# Fitting a minibinder to a CBM6 domain

A surface made largely of β-strands poses an awkward chemical problem: greasy side chains lie among hydroxyls and backbone amides, and a binder must compensate for whatever water it strips away. Here the target was a CBM6 domain-containing protein from Micromonospora, and the partner a 64-residue minibinder. All complexes were computer models, so structures and binding outcomes alike are predictions, not measurements.

Target sequence: MVTSYEAESAANGLDNIRIFTCSGCSGQQKVGNIGRGMGTLRFNGVTARTGGSATVTIAYVNGESPRVGQVSVNGGPAITLTFPGTGGWSSVGTMVVTVALRPGPNTLTMFNPYSAAPDFDKITVSVR

Starting binder: MYYRVRVYDMDGNLLVSHRVDASDLGKSGLSRDEQILLVAERILSRYGLDPEKVQGILVRRKDD

Computed backbone of the complex, before any changes:
């Protein structure tokens, strides 16, 4: 089962973020202004039938040197990821990570209390 | 077109950089998201890498 969740979806927790036009992004939009002194993005309703290991592809945009993003699953300890540059602010890269999900709905929160995180387009979750 | 796949360990060190040509995926009708998942899995398998010991896999689509 492969399910996509758009970053700019009204179902998400969109706290002090900005939505930008992005020609290379899904739906031609992305969520930015994430990180130090800026917003946070929480994907809500990320659904798994059974708990366990899930593969998440994070579609992101970073037009400059590497940025750090923190990812918290269900409010748990942050996973620290380094997001290399994608070659432009409309160029999408993909970071594939493995996380543990609970059965039913889960949250994934993108943030960085220390510096700017990348912009986010969507996530795609592959669960059994 | 092709995918450039880079795999990073838990410390952020580059373990692998490998090219996967679209023709080598062997299936028609896959969405872009499904192709990305397939190439990531294929590279982990090719290099015997444990997904739980990898920080992340960067996949870039080229020549689009």
């Amino acid at each position: 089962m492969v399910t996509s969740y758009e970053a700019e979806s009204a179902a998400n927790g969109l706290d002090n973020i900005r939505i930008f036009t992005c020609s290379g992004c899904s739906g031609q939009q992305k969520v930015g202004n994430i990180g130090r002194g800026m917003g946070t993005l929480r994907f809500n309703g990320v659904t798994a039938r059974t708990g366990g290991s899930a593969t998440v592809t994070i579609a992101y945009v970073n037009g400059e040197s590497p940025r750090v993003g923190q990812v918290s699953v269900n409010g748990g300890p942050a996973i620290t990821l380094t997001f290399p540059g994608t070659g432009g602010w409309s160029s999408v890269g993909t970071m594939v990570v493995t996380v543990a999900l609970r059965p039913g709905p889960n949250t994934l929160t993108m943030f960085n209390p220390y510096s700017a995180a990348p912009d986010f387009d969507k996530i795609t979750v592959s669960v059994r | 077109m092709y995918y450039r796949v880079r795999v990073y360990d838990m410390d952020g060190n580059l373990l692998v950089s490998h090219r996967v040509d679209a023709s080598d995926l062997g299936k028609s009708g896959l969405s872009r998201d499904e192709q990305i998942l397939l190439v990531a899995e294929r590279i982990l398998s090719r290099y015997g890498l444990d997904p739980e010991k990898v920080q992340g896999i960067l996949v870039r689509r080229k020549d689009d």

Each candidate carried mutations in the binder and was compared with the template, the best design up to that point.

## Leu58Asn

Leu58, in the binder's third strand, had no contacts to assign, because the starting design had no reliable placement on the target. Swapping in Asn was predicted to make a far stronger binder.

Asn58 hydrogen-bonded to the target's Tyr60 and Thr94 backbone while resting against its Pro84 and Met95. An amide can both donate and accept hydrogen bonds, which probably fixed the strand's position in a way leucine could not. This became the template.

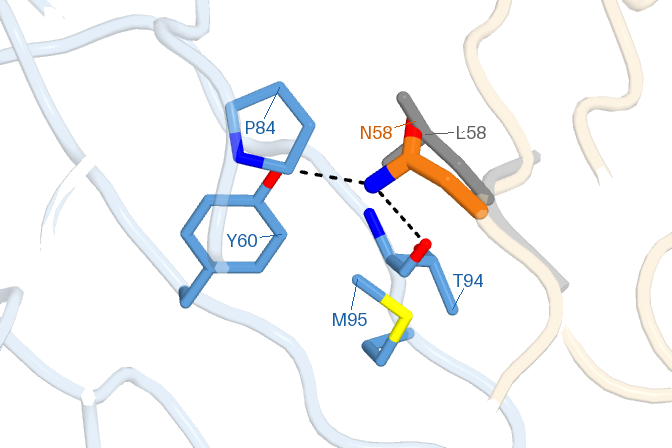
Leu58Asn, with the old side chain in gray, the new in orange, and target residues Tyr60, Pro84, Thr94 and Met95 in blue. Each close-up shows one of several predicted models, with close polar atoms joined by dashes; the text goes by what most predictions agree on, which may be fewer bonds.

## Val59His

Next along the strand, Val59 formed a main-chain hydrogen bond with the target's Thr94. According to the model, Val59His sharply decreased binding.

The candidate had no convincing docked position. Valine favors an extended backbone, and the larger, polar imidazole may have unsettled that pairing. Val59 stayed.

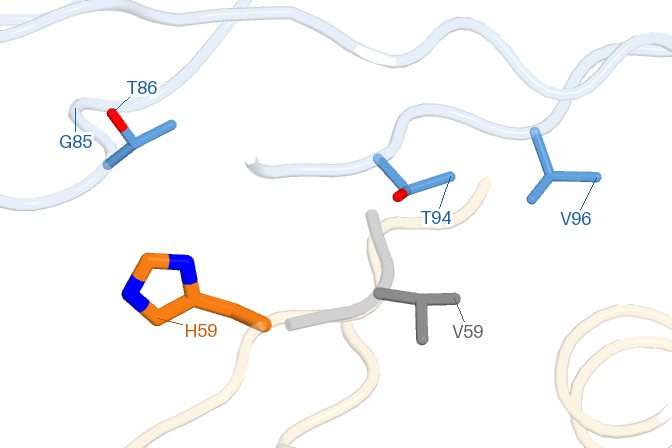
Val59His laid onto the template's pose, with target residues Gly85, Thr86, Thr94 and Val96.

## Gly56Ile

Gly56, in the same strand, only grazed the target's Met95, Val96 and Val97. The isoleucine greatly weakened the predicted interaction.

The binder no longer settled anywhere with confidence. The neighborhood is hydrophobic, but presumably too cramped for a branched side chain, and Gly56 was retained.

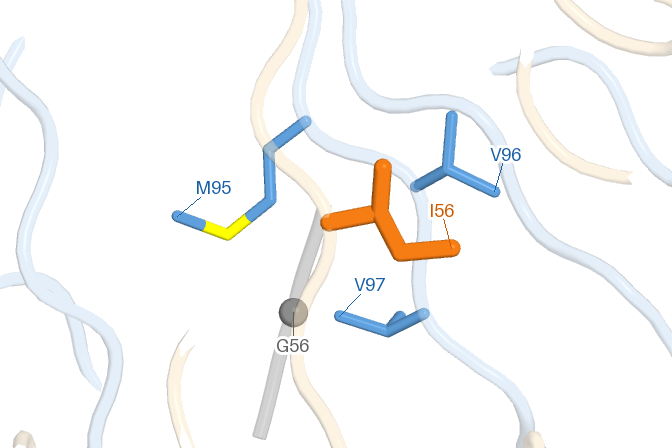
Gly56Ile beside target residues Met95, Val96 and Val97.

## Val59Tyr

This candidate put tyrosine in place of Val59, the backbone partner of the target's Thr94. The swap was expected to leave a much weaker binder.

Again no dependable complex emerged, and the template stood. Two different rings had now fared badly here, suggesting a need for something compact and β-branched.

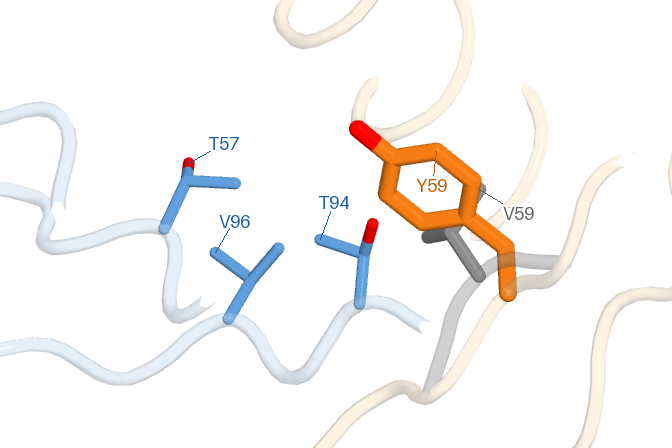
Val59Tyr with target residues Thr57, Thr94 and Val96.

## Tyr8His/Arg60Met

Tyr8, in the first strand, brushed the target's Pro84. Arg60, in the third, hydrogen-bonded to the backbone of the target's Gly85 and Thr86 and leaned on the latter. In the model, the pair increased binding.

His8 made no lasting contact, Met60 lay against the target's Pro84 and Thr86, and binder Gln55 came away from the target's Leu81. A flexible, uncharged chain may suit this loop better than a guanidinium that is costly to dehydrate, though neither mutation was tested alone. Both entered the template.

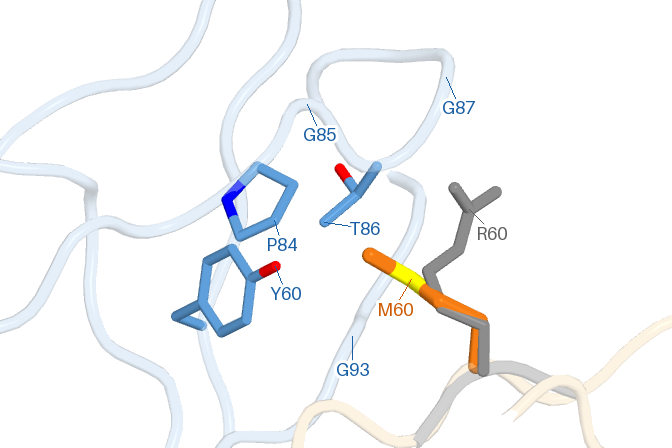
Arg60Met among target residues Tyr60, Pro84, Gly85 and Thr86.

## Ile36Glu/Gln55Tyr

Ile36, on the helix, rested on the target's Thr94, while Gln55, in the third strand, skimmed its Thr80, Leu81, Thr82 and Met95. Together the mutations weakened the computed interaction severely.

Glu36 kept the Thr94 contact and added a hydrogen bond, Tyr55 lay on the target's Thr80 and Thr82, and binder Leu37 lost the target's Val2. These contacts hardly explain the drop, although partly burying a carboxylate could have been expensive. Neither mutation was kept.

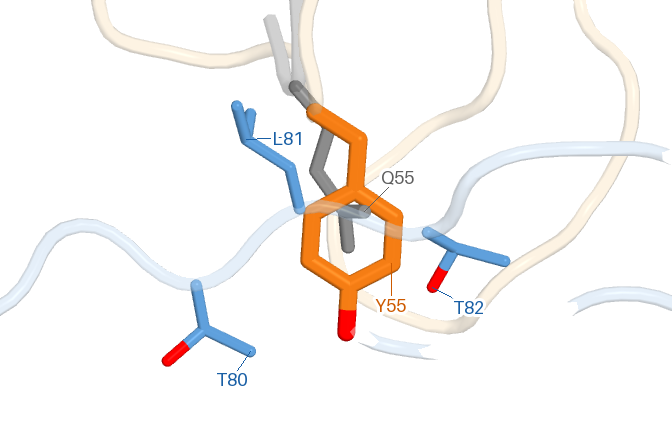
Gln55Tyr with target residues Thr80, Leu81 and Thr82.

## Met60Phe

Met60 spanned Pro84 and Thr86 of the target's loop. Putting Phe there gave a far weaker binder in the prediction.

The ring touched the target's Thr86 and Gly93 but gave up Pro84. Hydrophobicity alone was apparently not enough; a rigid ring probably cannot follow the loop as methionine does. Met60 remained.

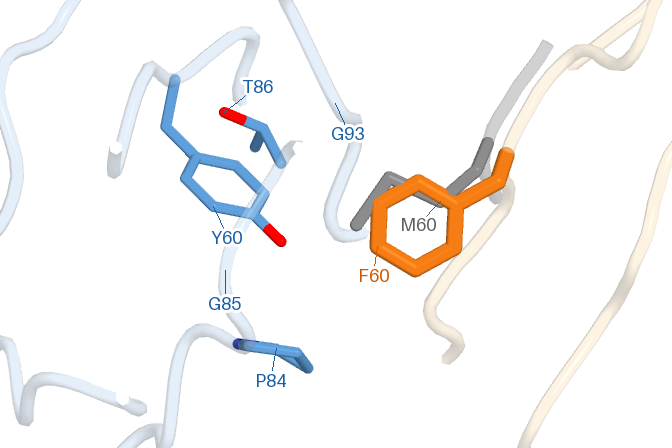
Met60Phe near target residues Pro84, Thr86 and Gly93.

## Asp24Glu

Asp24 sat in a binder loop with no persistent target contact. According to the model, Asp24Glu left binding essentially unaffected.

Glu24 was equally uninvolved, as one would expect of a conservative change away from the interface. It was not carried forward.

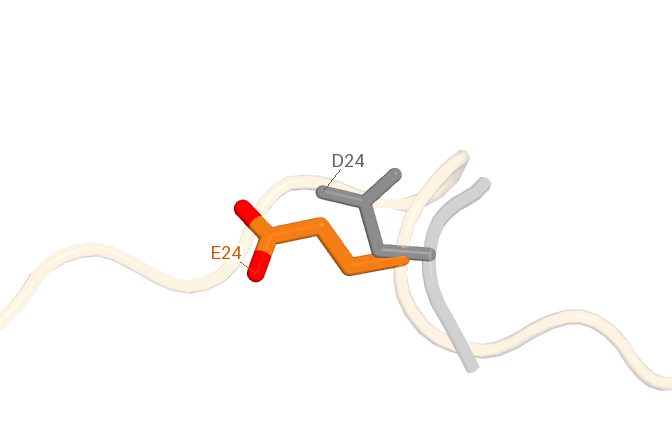
Asp24Glu, with no target residue near enough to draw.

## Pro51Leu

Pro51, in the loop before the third strand, just reached the target's Thr98. Leucine here left the predicted interaction about as it was.

Leu51 covered the target's Val96, Val97 and Thr98, and binder Glu52 also met Thr98, but binder Leu37 lost the target's Val2 and Ser126. Gains and losses may have cancelled, and the template was unchanged.

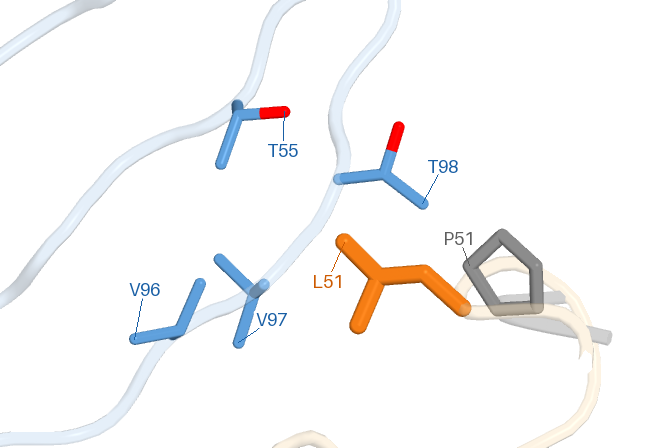
Pro51Leu with target residues Thr55, Val96, Val97 and Thr98.

## Pro51Leu/Gly56Ala/Ile57Val

Pro51 and Gly56 touched the target only lightly, whereas Ile57 paired its backbone with the target's Val96. Swapping in all three was predicted to make a stronger binder.

Leu51 again covered the target's Val96 to Thr98, Ala56 nestled against its Met95, and Val57 preserved the pairing. Binder Glu52 gained a hydrogen bond to the target's Ser53 and contact with Thr98, while binder Leu37 lost several contacts. Since Pro51Leu alone was neutral, the gain presumably required at least one strand mutation; a methyl at 56 may fit where isoleucine could not. All three joined the template.

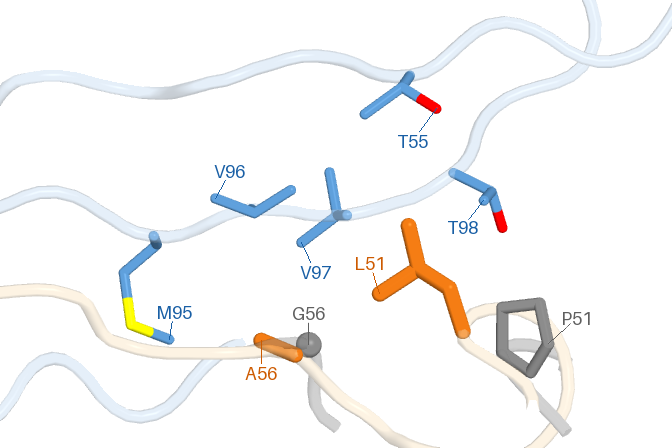
Pro51Leu and Gly56Ala alongside target residues Thr55, Met95, Val96, Val97 and Thr98.

## His8Tyr/Gln55Leu

In this template, His8 lay on the target's Pro84, and Gln55 touched its Leu81 while hydrogen-bonding to the backbone of its Thr80 and Thr82. The model had the two mutations increasing binding.

The restored Tyr8 only brushed Pro84, Leu55 kept the Leu81 contact without the hydrogen bonds, and binder Leu51 let go of the target's Val97. Leucine against leucine may be a better bargain than hydrogen bonds that compete with water, but Tyr8 could also have contributed. Both were adopted.

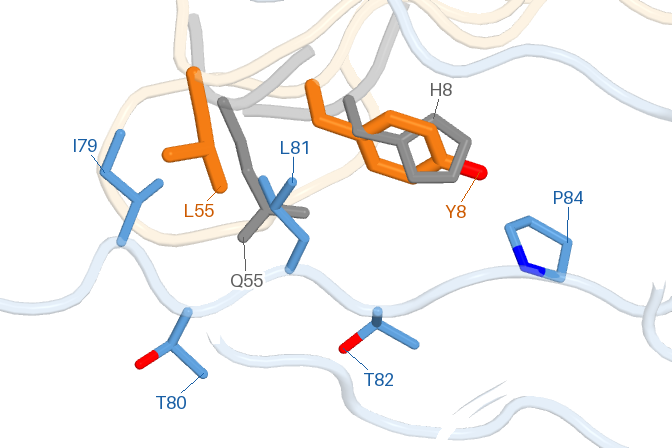
Gln55Leu and His8Tyr with target residues Thr80, Leu81, Thr82 and Pro84.

## Leu51Lys/Val57Pro/Met60Leu

Leu51 now sat on the target's Thr55 and Val96, Val57 paired with that same valine, and Met60 lay on the target's Pro84 and Thr86. The combination drastically weakened the predicted interaction.

No trustworthy pose survived, and the candidate was dropped. Proline is the natural suspect, since it lacks the amide hydrogen used in strand pairing, but the other mutations may share the blame.

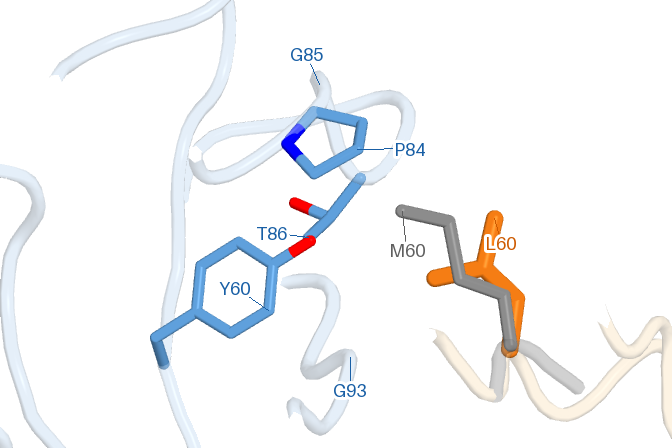
Met60Leu near target residues Tyr60, Pro84 and Thr86.

## Glu52His/Val57Trp

Glu52 hydrogen-bonded to the target's Ser53 and touched its Thr98; Val57 held the backbone of its Val96. Introducing His and Trp was expected to leave a much weaker binder.

His52 found no stable partner. Trp57 kept the pairing and covered the target's Thr55 and Val96, but binder Leu51 lost those residues, and binder Val59 lost one hydrogen bond to the target's Thr94. The indole may have displaced Leu51, with the missing glutamate adding to the cost. The template stood.

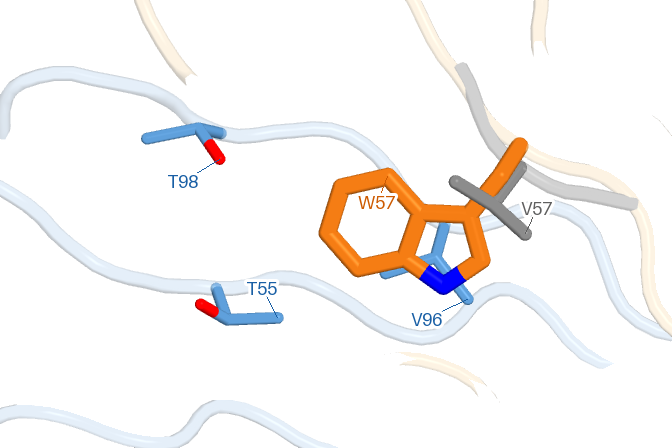
Val57Trp with target residues Thr55, Val96 and Thr98.

## Ile36Gln/Leu51Asp

Ile36 rested on the target's Thr94, and Leu51 on its Thr55 and Val96. According to the model, this pair decreased binding steeply.

Gln36 added a hydrogen bond to Thr94, while Asp51 touched only the target's Thr98. Binder Glu52 lost both its contacts, and binder Val59 one bond to the target's Thr94. A carboxylate is a poor cover for valine and might repel Glu52, though Gln36 may also have hurt. Both were discarded.

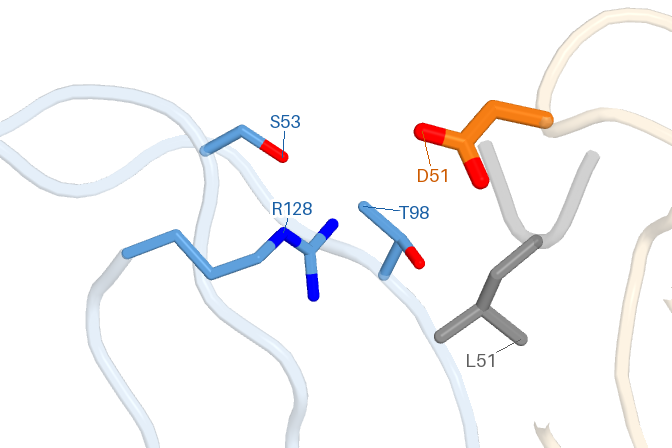
Leu51Asp, with the old binder laid onto the new pose, near target residues Ser53, Thr98 and Arg128.

## Asn58Leu/Met60Ile

Asn58 hydrogen-bonded to the target's Tyr60 and Thr94, and Met60 spanned its Pro84 and Thr86. The two replacements greatly weakened the computed interaction.

Leu58 still fitted against the target's Tyr60, Pro84 and Met95, but without hydrogen bonds. Ile60 made only glancing contacts, and binder Val59 lost one bond to the target's Thr94. This agreed with the amide's earlier importance, although branching at 60 may have cost something too. Neither was retained.

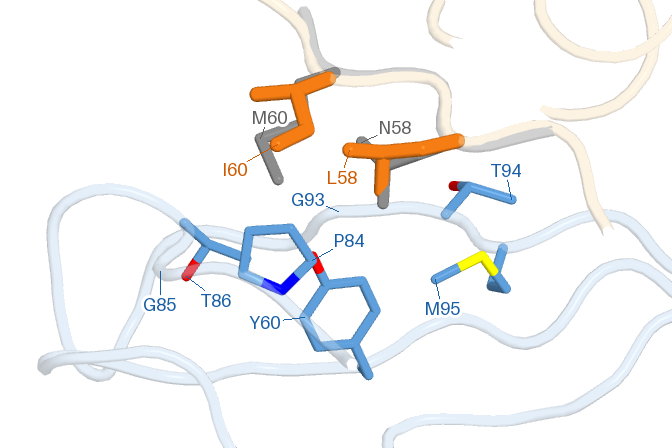
Asn58Leu and Met60Ile among target residues Tyr60, Pro84, Thr86, Thr94 and Met95.

## Leu37Asn/Leu55Tyr/Val59Tyr

Leu37, on the helix, grazed the target's Thr55, Thr57 and Val96; Leu55 lay on its Leu81; and Val59 bonded to its Thr94. Swapping in all three was predicted to give a far weaker binder.

The model could not place it confidently, and the template stayed. Val59Tyr had done the same alone, so little can be inferred about the other two.

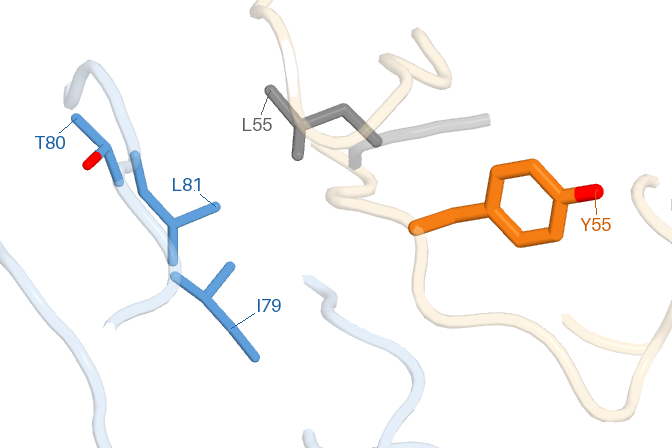
Leu55Tyr beside target residues Ile79, Thr80 and Leu81.

## What this target wants

The best design was the His8Tyr/Gln55Leu candidate, which had a confidently modeled interface and was predicted to bind far better than the start. Its net changes were Pro51Leu/Gln55Leu/Gly56Ala/Ile57Val/Leu58Asn/Arg60Met.

Final binder: MYYRVRVYDMDGNLLVSHRVDASDLGKSGLSRDEQILLVAERILSRYGLDLEKVLAVNVMRKDD

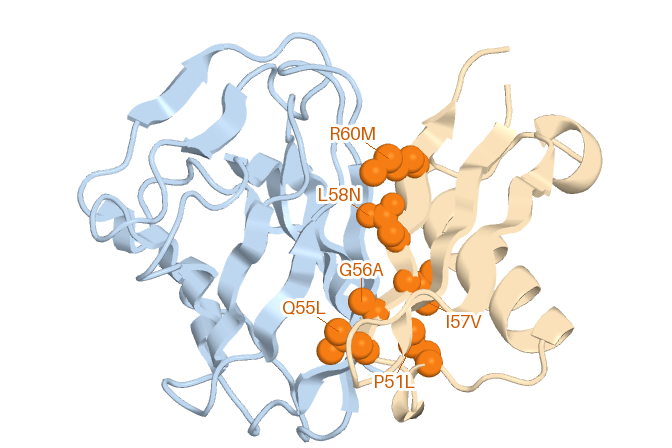
The final complex, with the target pale blue, the binder pale orange, and side chains that differ from the start as orange spheres.

The predictions favored a binder that lays its third strand along the target's, with compact valines at 57 and 59 pairing with the target's Val96 and Thr94. Between them, Asn58 had the clearest support, its amide engaging the target's Tyr60 and Thr94.

Around that core, the favored nonpolar residues, though introduced in combinations, were a small Ala56 on the target's Met95, Leu55 on its Leu81, a flexible Met60 on its Pro84 and Thr86, and Leu51 on its Thr55 and Val96. Binder Ile36 covered the target's Thr94, while binder Glu52 hydrogen-bonded to its Ser53 and binder Asp33, never varied, formed a salt bridge with its Lys122.

The models argued most directly against bulk at binder position 56 and rings at 59 or 60. On the weaker evidence of combined mutations, they also disfavored proline or tryptophan at 57, tyrosine at 55, charge at 51 and polar residues at 36.